The target is a bacterial Trm112 family protein, or possibly one domain of it: MHTKDLFYASLICPITRMPLKLMSQDQVQAINDKINHRAIVTLQKQTVTEIFTNGLTTEDGRYFYRIDDDIPILLPDEAMMES

The starting binder is a nanobody of 126 residues: QVQLVESGGGSVQAGGSLRLSCAASGNIFDINTMGWFRQAPGKEREGVAALNVEIGRTYYADSVKGRFTVSLDNAKNTVYLQMNSLKPEDTALYYCAAMTLKPDPVTGRLRVTFYWGQGTQVTVSA

Here is the predicted structure of the unmutated complex.
Amino acid sequence: MHTKDLFYASLICPITRMPLKLMSQDQVQAINDKINHRAIVTLQKQTVTEIFTNGLTTEDGRYFYRIDDDIPILLPDEAMMES
Amino acid sequence: QVQLVESGGGSVQAGGSLRLSCAASGNIFDINTMGWFRQAPGKEREGVAALNVEIGRTYYADSVKGRFTVSLDNAKNTVYLQMNSLKPEDTALYYCAAMTLKPDPVTGRLRVTFYWGQGTQVTVSA
Repeated sequence: MHTKDLFYASLICPITRMPLKLMSQDQVQAINDKINHRAIVTLQKQTVTEIFTNGLTTEDGRYFYRIDDDIPILLPDEAMMES
Repeated sequence: QVQLVESGGGSVQAGGSLRLSCAASGNIFDINTMGWFRQAPGKEREGVAALNVEIGRTYYADSVKGRFTVSLDNAKNTVYLQMNSLKPEDTALYYCAAMTLKPDPVTGRLRVTFYWGQGTQVTVSA
């Protein structure tokens, strides 16, 4: 947990309008393992092939958004989900 | 660019109250979140309270929940921190912060930028 986490917690899922939270490294690793097994897709049903290091998830864990170079990727079409 | 100007700091006895203000100016339409950080001598800066400006939802550090309230006056582009039941451990330099989100015009992805005020001192004596 770092200085900016409270502000990142204020981000809102563009699909559900549900609050987001920062993923733990264990959560990131679990999703990356599923990415490596082609078990993660975008909302447009495209298979996600690139792993990530930091991300945000909804409280119910249905949607995931990568943070690339401290930039949250909050586009509905790039939302990730378990297939 | 966003400019932030804090006011309202000062000295108070434990159990007292203070209200901090932070006025935002510049490219304020890109602001997603406004709020407050604090830094005590010898400690790392920590988030205190945040407010999402679109939906009005508020977020607090556990150490201040129930005692501090963040609010926004949209007409003045000003965020407030009402601090009640103050304790000596609340003594710190308090910074207003704004987090902006701006779409990259080429890629459409969001850029996140933090802007900081100069800080205002809060001192709580036993």

The site has a helical stretch, where the target presents Leu6, Phe7, Tyr8, Ala9 and Ser10, and loops carrying Leu11, Ile12, Arg17, Pro19 and a hydrophobic run from Ile71 to Leu75. The nanobody surrounds target Phe7 with its framework and its three binding loops, the CDRs. CDR2 also reaches target Arg17, while CDR3 lies along the hydrophobic run. Residues are numbered sequentially along each chain, not by an antibody scheme.

All structures and binding outcomes here are computed, and none has been measured. Each variant mutates the binder and is compared with the parent sequence, the best design up to that point.

With glutamate 54 changed to proline, predicted binding weakens. In the parent sequence, this CDR2 glutamate forms a salt bridge with target Arg17. Proline has no charge and restricts the backbone, either of which could hurt, but the variant yields no reliable structure to inspect.

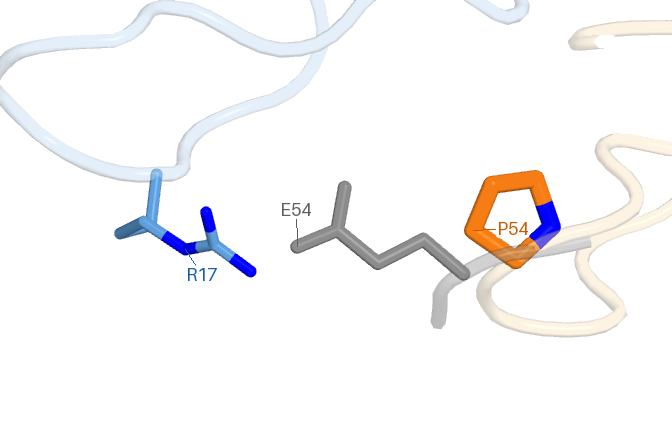
Glutamate 54 to proline beside target Arg17, with the old side chain in gray, the new one in orange and the target in blue. Here and below, any dashes link polar atoms that lie close in one sampled model; the discussion ignores those that don't recur across predictions.

Here valine 112 to tryptophan lowers predicted binding. The small CDR3 valine rests against target Pro72. Tryptophan may be too bulky for that space, although the modelled complex is too uncertain to show where its ring goes.

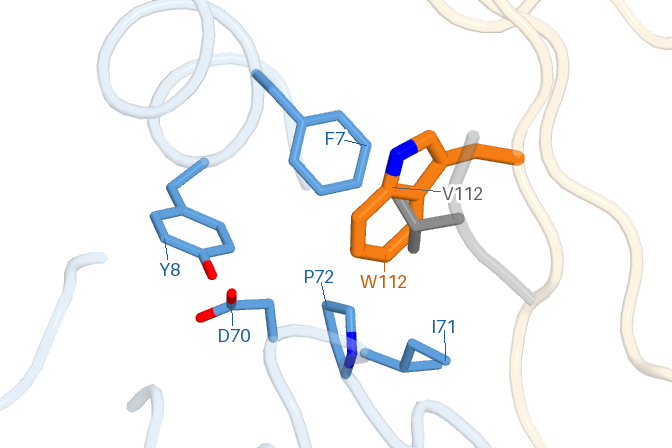
Valine 112 to tryptophan, with target Phe7, Tyr8 and Asp70 to Pro72.

Changing phenylalanine 114 to tryptophan is expected to leave binding about as it is. Either ring at this CDR3 position meets target Lys4, Phe7 and Tyr8, so the larger aromatic seems to do the same job. Binder Ile55 loses touch with target Ile12, and the parent sequence keeps its phenylalanine.

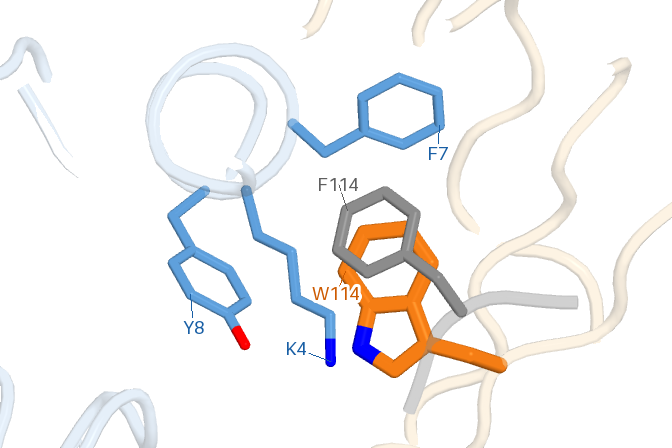
Phenylalanine 114 to tryptophan, with target Lys4, Phe7 and Tyr8.

Next is arginine 111 to lysine; relative to the parent sequence, computed binding is essentially unchanged. Neither positively charged side chain makes a lasting contact with the target from this CDR3 position, which probably explains the indifference. Arginine stays.

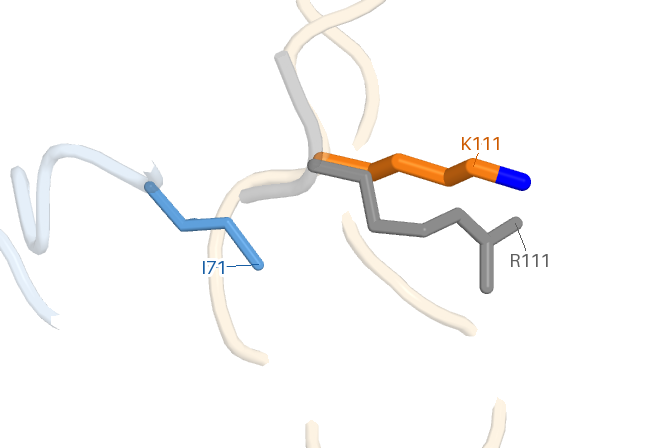
Arginine 111 to lysine, with target Ile71.

With glycine 35 to valine and alanine 50 to phenylalanine, modelled binding weakens sharply. In the parent sequence, Gly35 of CDR1 grazes target Phe7, and Ala50 of CDR2 sits against target Leu6 and Phe7. Enlarging both may fill the space that the target's ring needs. The variant cannot be placed with confidence, however, and neither mutation can be blamed alone.

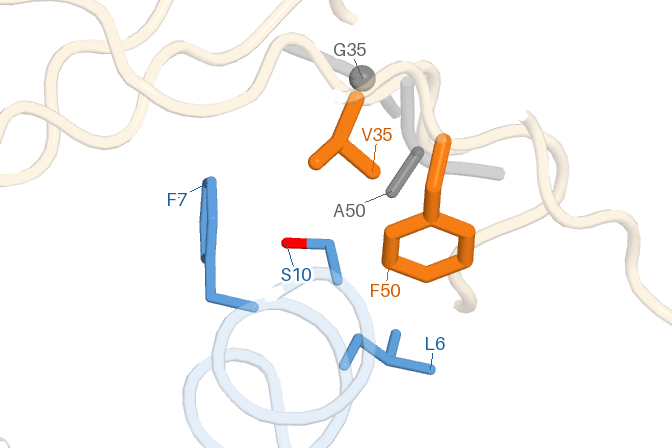
Glycine 35 to valine and alanine 50 to phenylalanine, with target Leu6, Phe7 and Ser10.

Here alanine 50 to glycine reduces predicted binding. The mutation removes the methyl group that meets target Leu6 and Phe7, and it makes the backbone more flexible. No dependable pose emerges, but the result suggests that even this small piece of hydrophobic packing is useful.

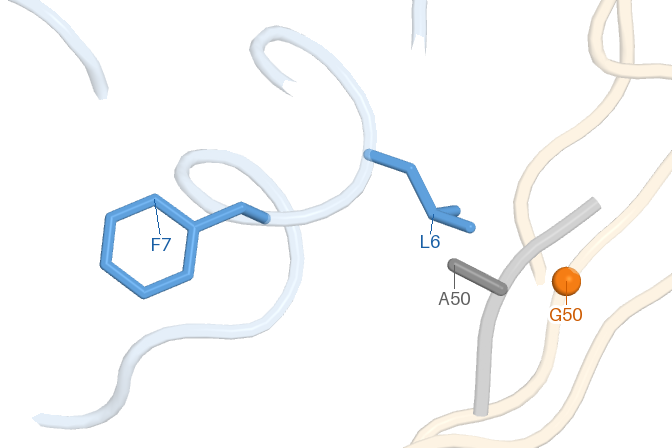
Alanine 50 to glycine, with target Leu6 and Phe7.

Tyrosine 59 to valine is expected to improve binding. At this CDR2 position, valine touches the same target residues as tyrosine: Leu6, Ala9 and Ser10. Nearby, binder Asn52 takes over from Thr33 in packing against target Ser10, and binder Arg57 gains a hydrogen bond to the backbone of target Leu20. A compact side chain may let CDR2 settle more comfortably against the helix. Val59 joins the parent sequence.

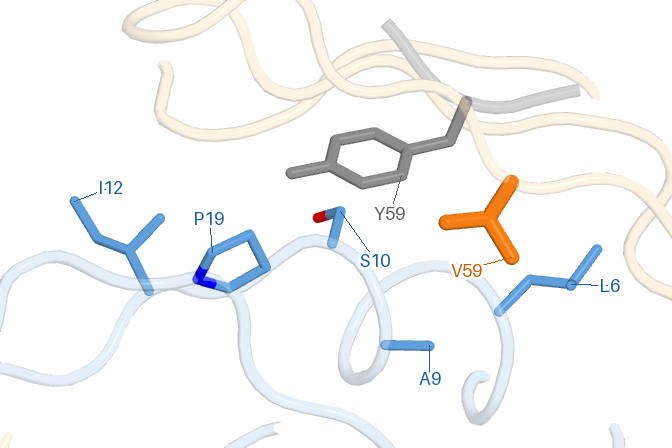
Tyrosine 59 to valine, with target Leu6, Ala9, Ser10, Ile12 and Pro19.

For leucine 110 to proline, predicted binding improves on the parent sequence. The CDR3 leucine contacts target Leu74, whereas proline lies against its neighbors Ile73 and Leu75. The nonpolar ring suits those side chains, and its rigidity may help hold the loop in a useful shape. Pro110 is carried forward.

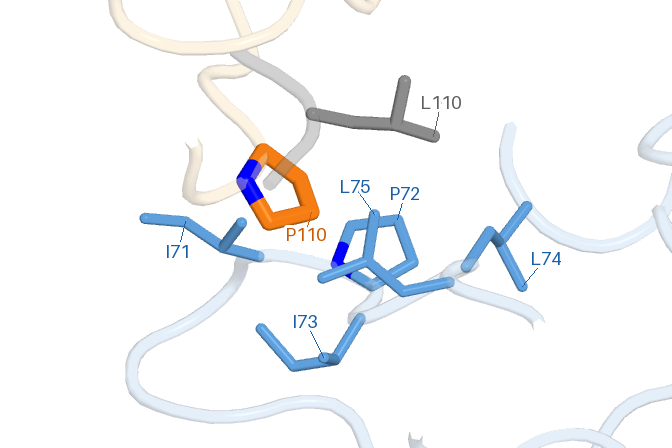
Leucine 110 to proline, with target Ile71 to Leu75.

With arginine 57 to serine and leucine 101 to tyrosine, computed binding improves. In CDR2, Arg57 contacts target Pro19 and hydrogen bonds to the backbone of target Ala9 and Leu20, while serine only brushes target Ser10. In CDR3, Tyr101 keeps leucine's contacts with target Leu11 and Leu74, reaches target Pro72 as binder Val112 leaves it, and hydrogen bonds to the backbone of Pro72 and Leu74. The tyrosine plausibly outweighs the losses, though this variant cannot separate the two mutations. Both are kept.

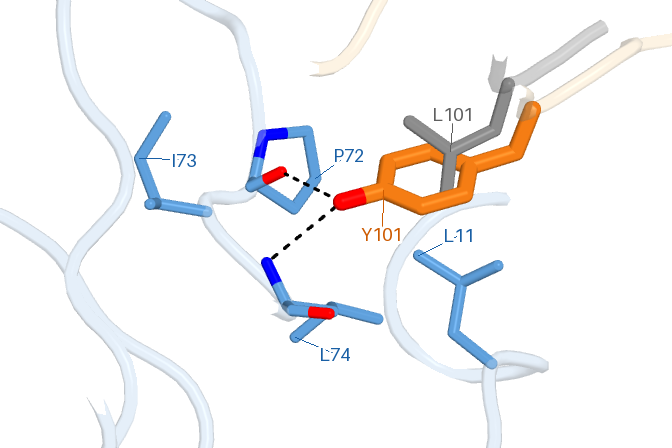
Leucine 101 to tyrosine, with target Leu11, Pro72, Ile73 and Leu74.

Here proline 110 to tryptophan greatly lowers predicted binding. Tryptophan still meets target Leu75 but gives up Ile73. Farther away, binder Phe37 loses target Lys4 and binder Phe114 loses target Tyr8, although binder Ala50 gains target Leu6. Since proline outperforms both leucine and tryptophan, shape seems to matter more here than hydrophobic bulk.

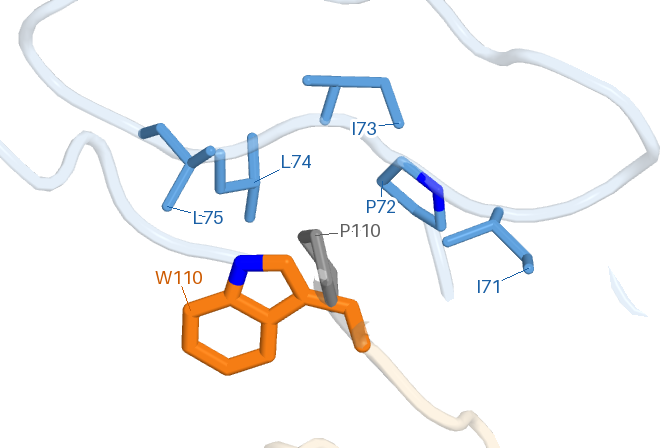
Proline 110 to tryptophan, with target Ile71 to Leu75.

Tyrosine 101 to phenylalanine is expected to weaken binding. Only a hydroxyl group is removed. The ring still sits against target Leu11, Pro72 and Leu74, but the hydrogen bonds to the target backbone disappear, which points to them as part of tyrosine's value. Even a hydrophobic loop has polar backbone groups for a binder to use.

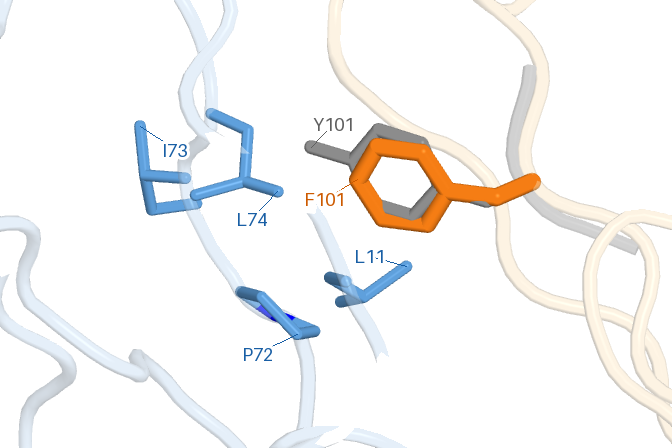
Tyrosine 101 to phenylalanine, with target Leu11, Pro72, Ile73 and Leu74.

Next is asparagine 32 to histidine; against the parent sequence, modelled binding deteriorates badly. The CDR1 asparagine only skims target Ser10 and Leu11, and histidine makes no consistent contact. Binder Phe37 loses target Lys4, yet other contacts appear, including a salt bridge from binder Arg109 to target Asp68. These changes do not explain so large a drop.

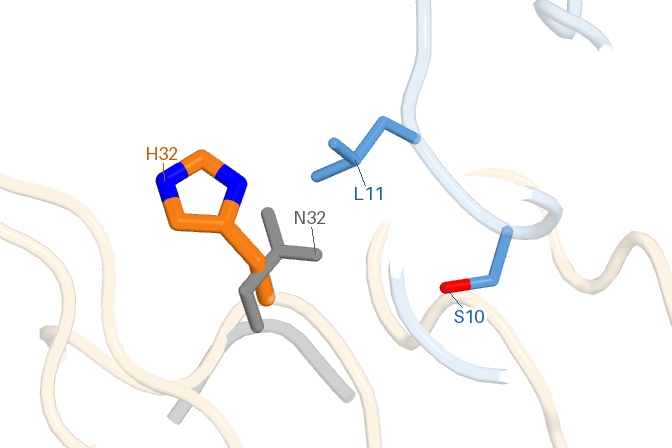
Asparagine 32 to histidine, with target Ser10 and Leu11.

With glutamate 54 changed to aspartate, predicted binding falls steeply. The charge is the same, but the side chain is one carbon shorter, and the salt bridge to target Arg17 dwindles to a glancing contact. Binder Phe37 and Phe114 also lose target Lys4 and Tyr8, respectively. Together with the proline variant, this suggests that the position needs both a negative charge and the length to deliver it.

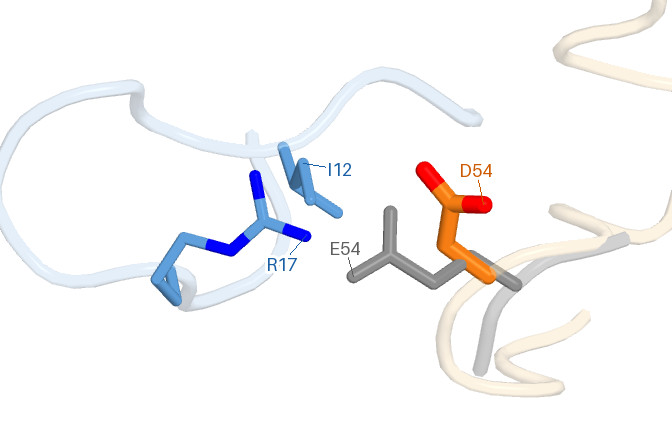
Glutamate 54 to aspartate, with target Ile12 and Arg17.

Here phenylalanine 114 to leucine lowers computed binding. Phenylalanine spans target Lys4, Phe7 and Tyr8, while leucine reaches only Phe7. Among several shifts elsewhere, binder Met99 also lets go of target Tyr8. Given that tryptophan is tolerated in an earlier parent sequence, a broad aromatic face appears to be what this part of the helix favors.

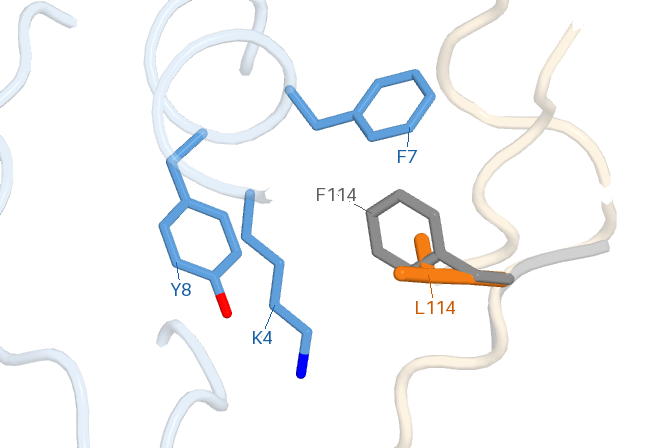
Phenylalanine 114 to leucine, with target Lys4, Phe7 and Tyr8.

Threonine 113 to tyrosine is expected to strengthen binding. Neither residue has a stable contact with the target, so the interface offers no direct explanation. The position lies between binder Val112 and Phe114, and an effect on the shape of CDR3 is possible but speculative. Tyr113 enters the parent sequence.

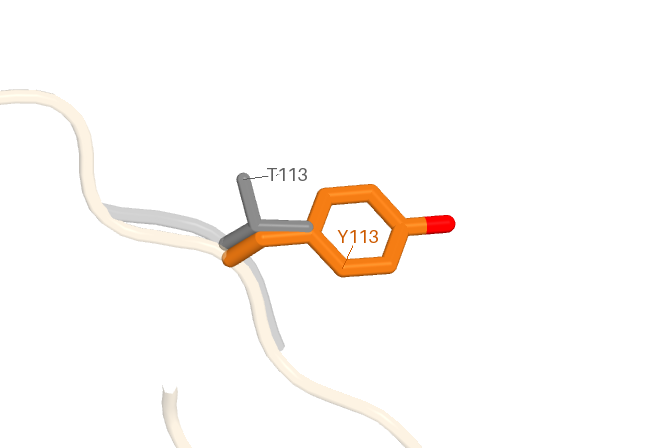
Threonine 113 to tyrosine, with no target residue close enough to draw.

For glycine 35 to valine together with valine 59 to phenylalanine, predicted binding drops far below that of the parent sequence. Val35 presses on target Leu6 and Phe7, where glycine hardly meets Phe7. Phe59 keeps target Leu6 and Ala9 but trades Ser10 for Met1. Although some contacts form elsewhere, binder Thr33 loses its hydrogen bond to target Ser10, and binder Ala50 loses target Phe7. The added bulk may unseat the helix, with each mutation's share unknown.

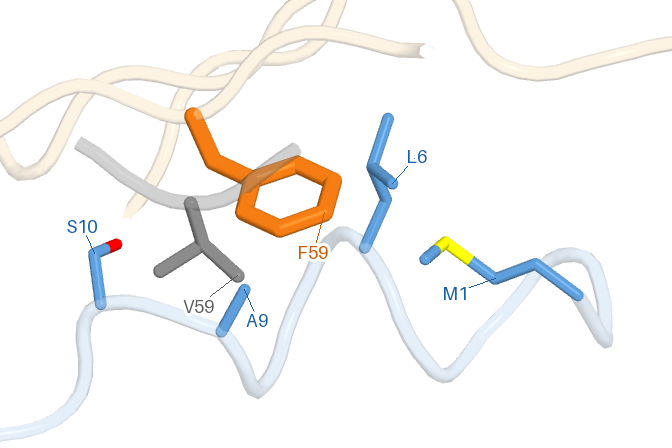
Valine 59 to phenylalanine, with target Met1, Leu6, Ala9 and Ser10.

With isoleucine 55 changed to valine, modelled binding holds roughly steady. The CDR2 isoleucine touches target Ile12 and Pro19, and the shorter valine retains only Ile12. The Pro19 contact therefore seems to contribute little. The parent sequence keeps Ile55.

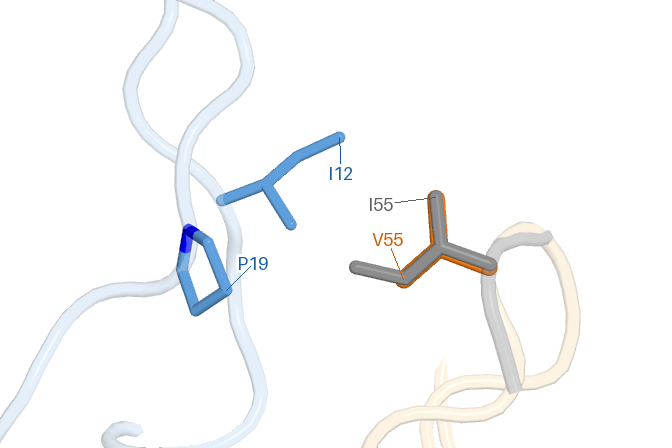
Isoleucine 55 to valine, with target Ile12 and Pro19.

Here glycine 35 to isoleucine, paired with proline 110 to methionine, sharply lowers predicted binding. The binder shifts on the target. Despite its size, Ile35 only grazes target Leu6 and Phe7, and Met110 exchanges proline's hold on target Ile73 and Leu75 for a faint contact with Ile71. Binder Thr33 and Phe37 both lose target Phe7. Crowding at position 35 would fit every variant that enlarges it, but each of those carries a second mutation.

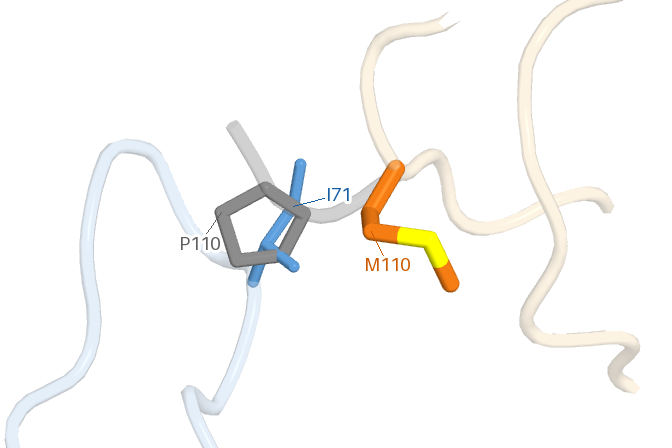
Proline 110 to methionine near target Ile71, with the old binder laid onto the new pose.

Tyrosine 101 to isoleucine with valine 112 to leucine is expected to weaken binding greatly. Ile101 scarcely reaches target Leu11 and has none of tyrosine's packing or hydrogen bonds at target Pro72 and Leu74. Leu112 meets target Pro72 where valine meets Tyr8, and binder Met99 loses that target tyrosine too. Removing Tyr101 is a likely contributor, given the phenylalanine variant at that position, but the leucine may also cost something.

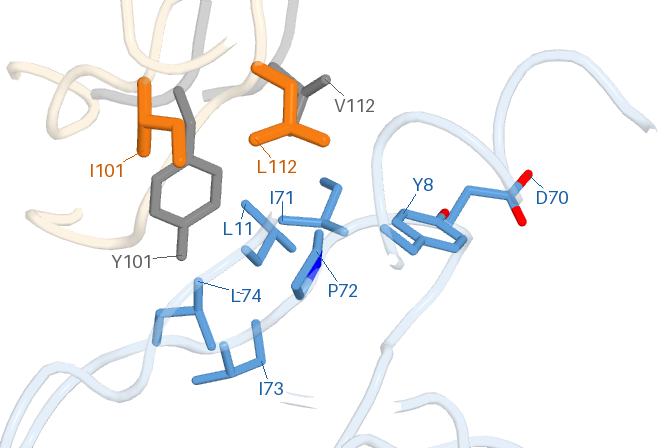
Tyrosine 101 to isoleucine and valine 112 to leucine, with target Tyr8, Leu11 and Asp70 to Leu74.

The best design combines arginine 57 to serine, tyrosine 59 to valine, leucine 101 to tyrosine, leucine 110 to proline and threonine 113 to tyrosine. It is predicted to bind far better than the starting nanobody, and its interface is modelled with confidence.

Its sequence is: QVQLVESGGGSVQAGGSLRLSCAASGNIFDINTMGWFRQAPGKEREGVAALNVEIGSTVYADSVKGRFTVSLDNAKNTVYLQMNSLKPEDTALYYCAAMTYKPDPVTGRPRVYFYWGQGTQVTVSA

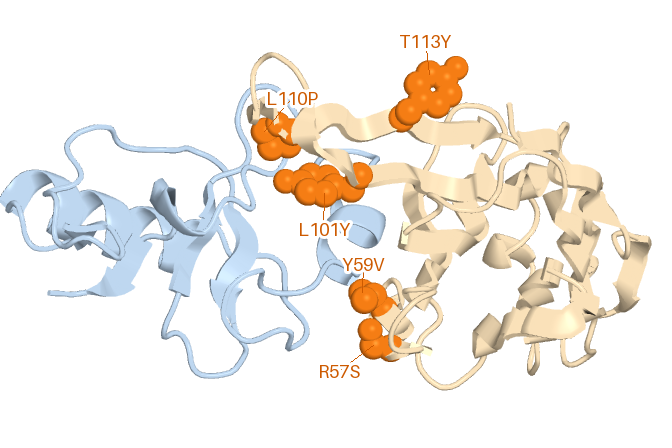
The whole final complex, with the target in pale blue, the binder in pale orange and the side chains that differ from the start as orange spheres.

The predictions favor a binder that makes a hydrophobic pocket for target Phe7, lined here by binder Thr33, Phe37, Ala50, Ala97, Met99 and Phe114. They favor alanine at 50 and an aromatic ring at 114, broad enough to cover target Lys4 and Tyr8 as well. Along the same helix, a compact valine suits binder position 59, while binder Thr33 and Asn52 hydrogen bond to target Ser10.

Against the target's loops, they favor glutamate at 54 to reach Arg17, isoleucine or valine at 55 to cover Ile12, and proline at 110 to meet Ile73 and Leu75. Tyrosine at 101 supplies both a ring for packing and a hydroxyl for the backbone of target Pro72 and Leu74. Binder Tyr113 helps for reasons the contacts leave open, and Ser57 is never tested alone.

The predictions argue against shortening the acid at binder position 54, removing the hydroxyl at 101, putting histidine at 32 or placing tryptophan at 110 or 112. Added bulk at 35 or 50 also looks risky, though that evidence comes only from paired mutations.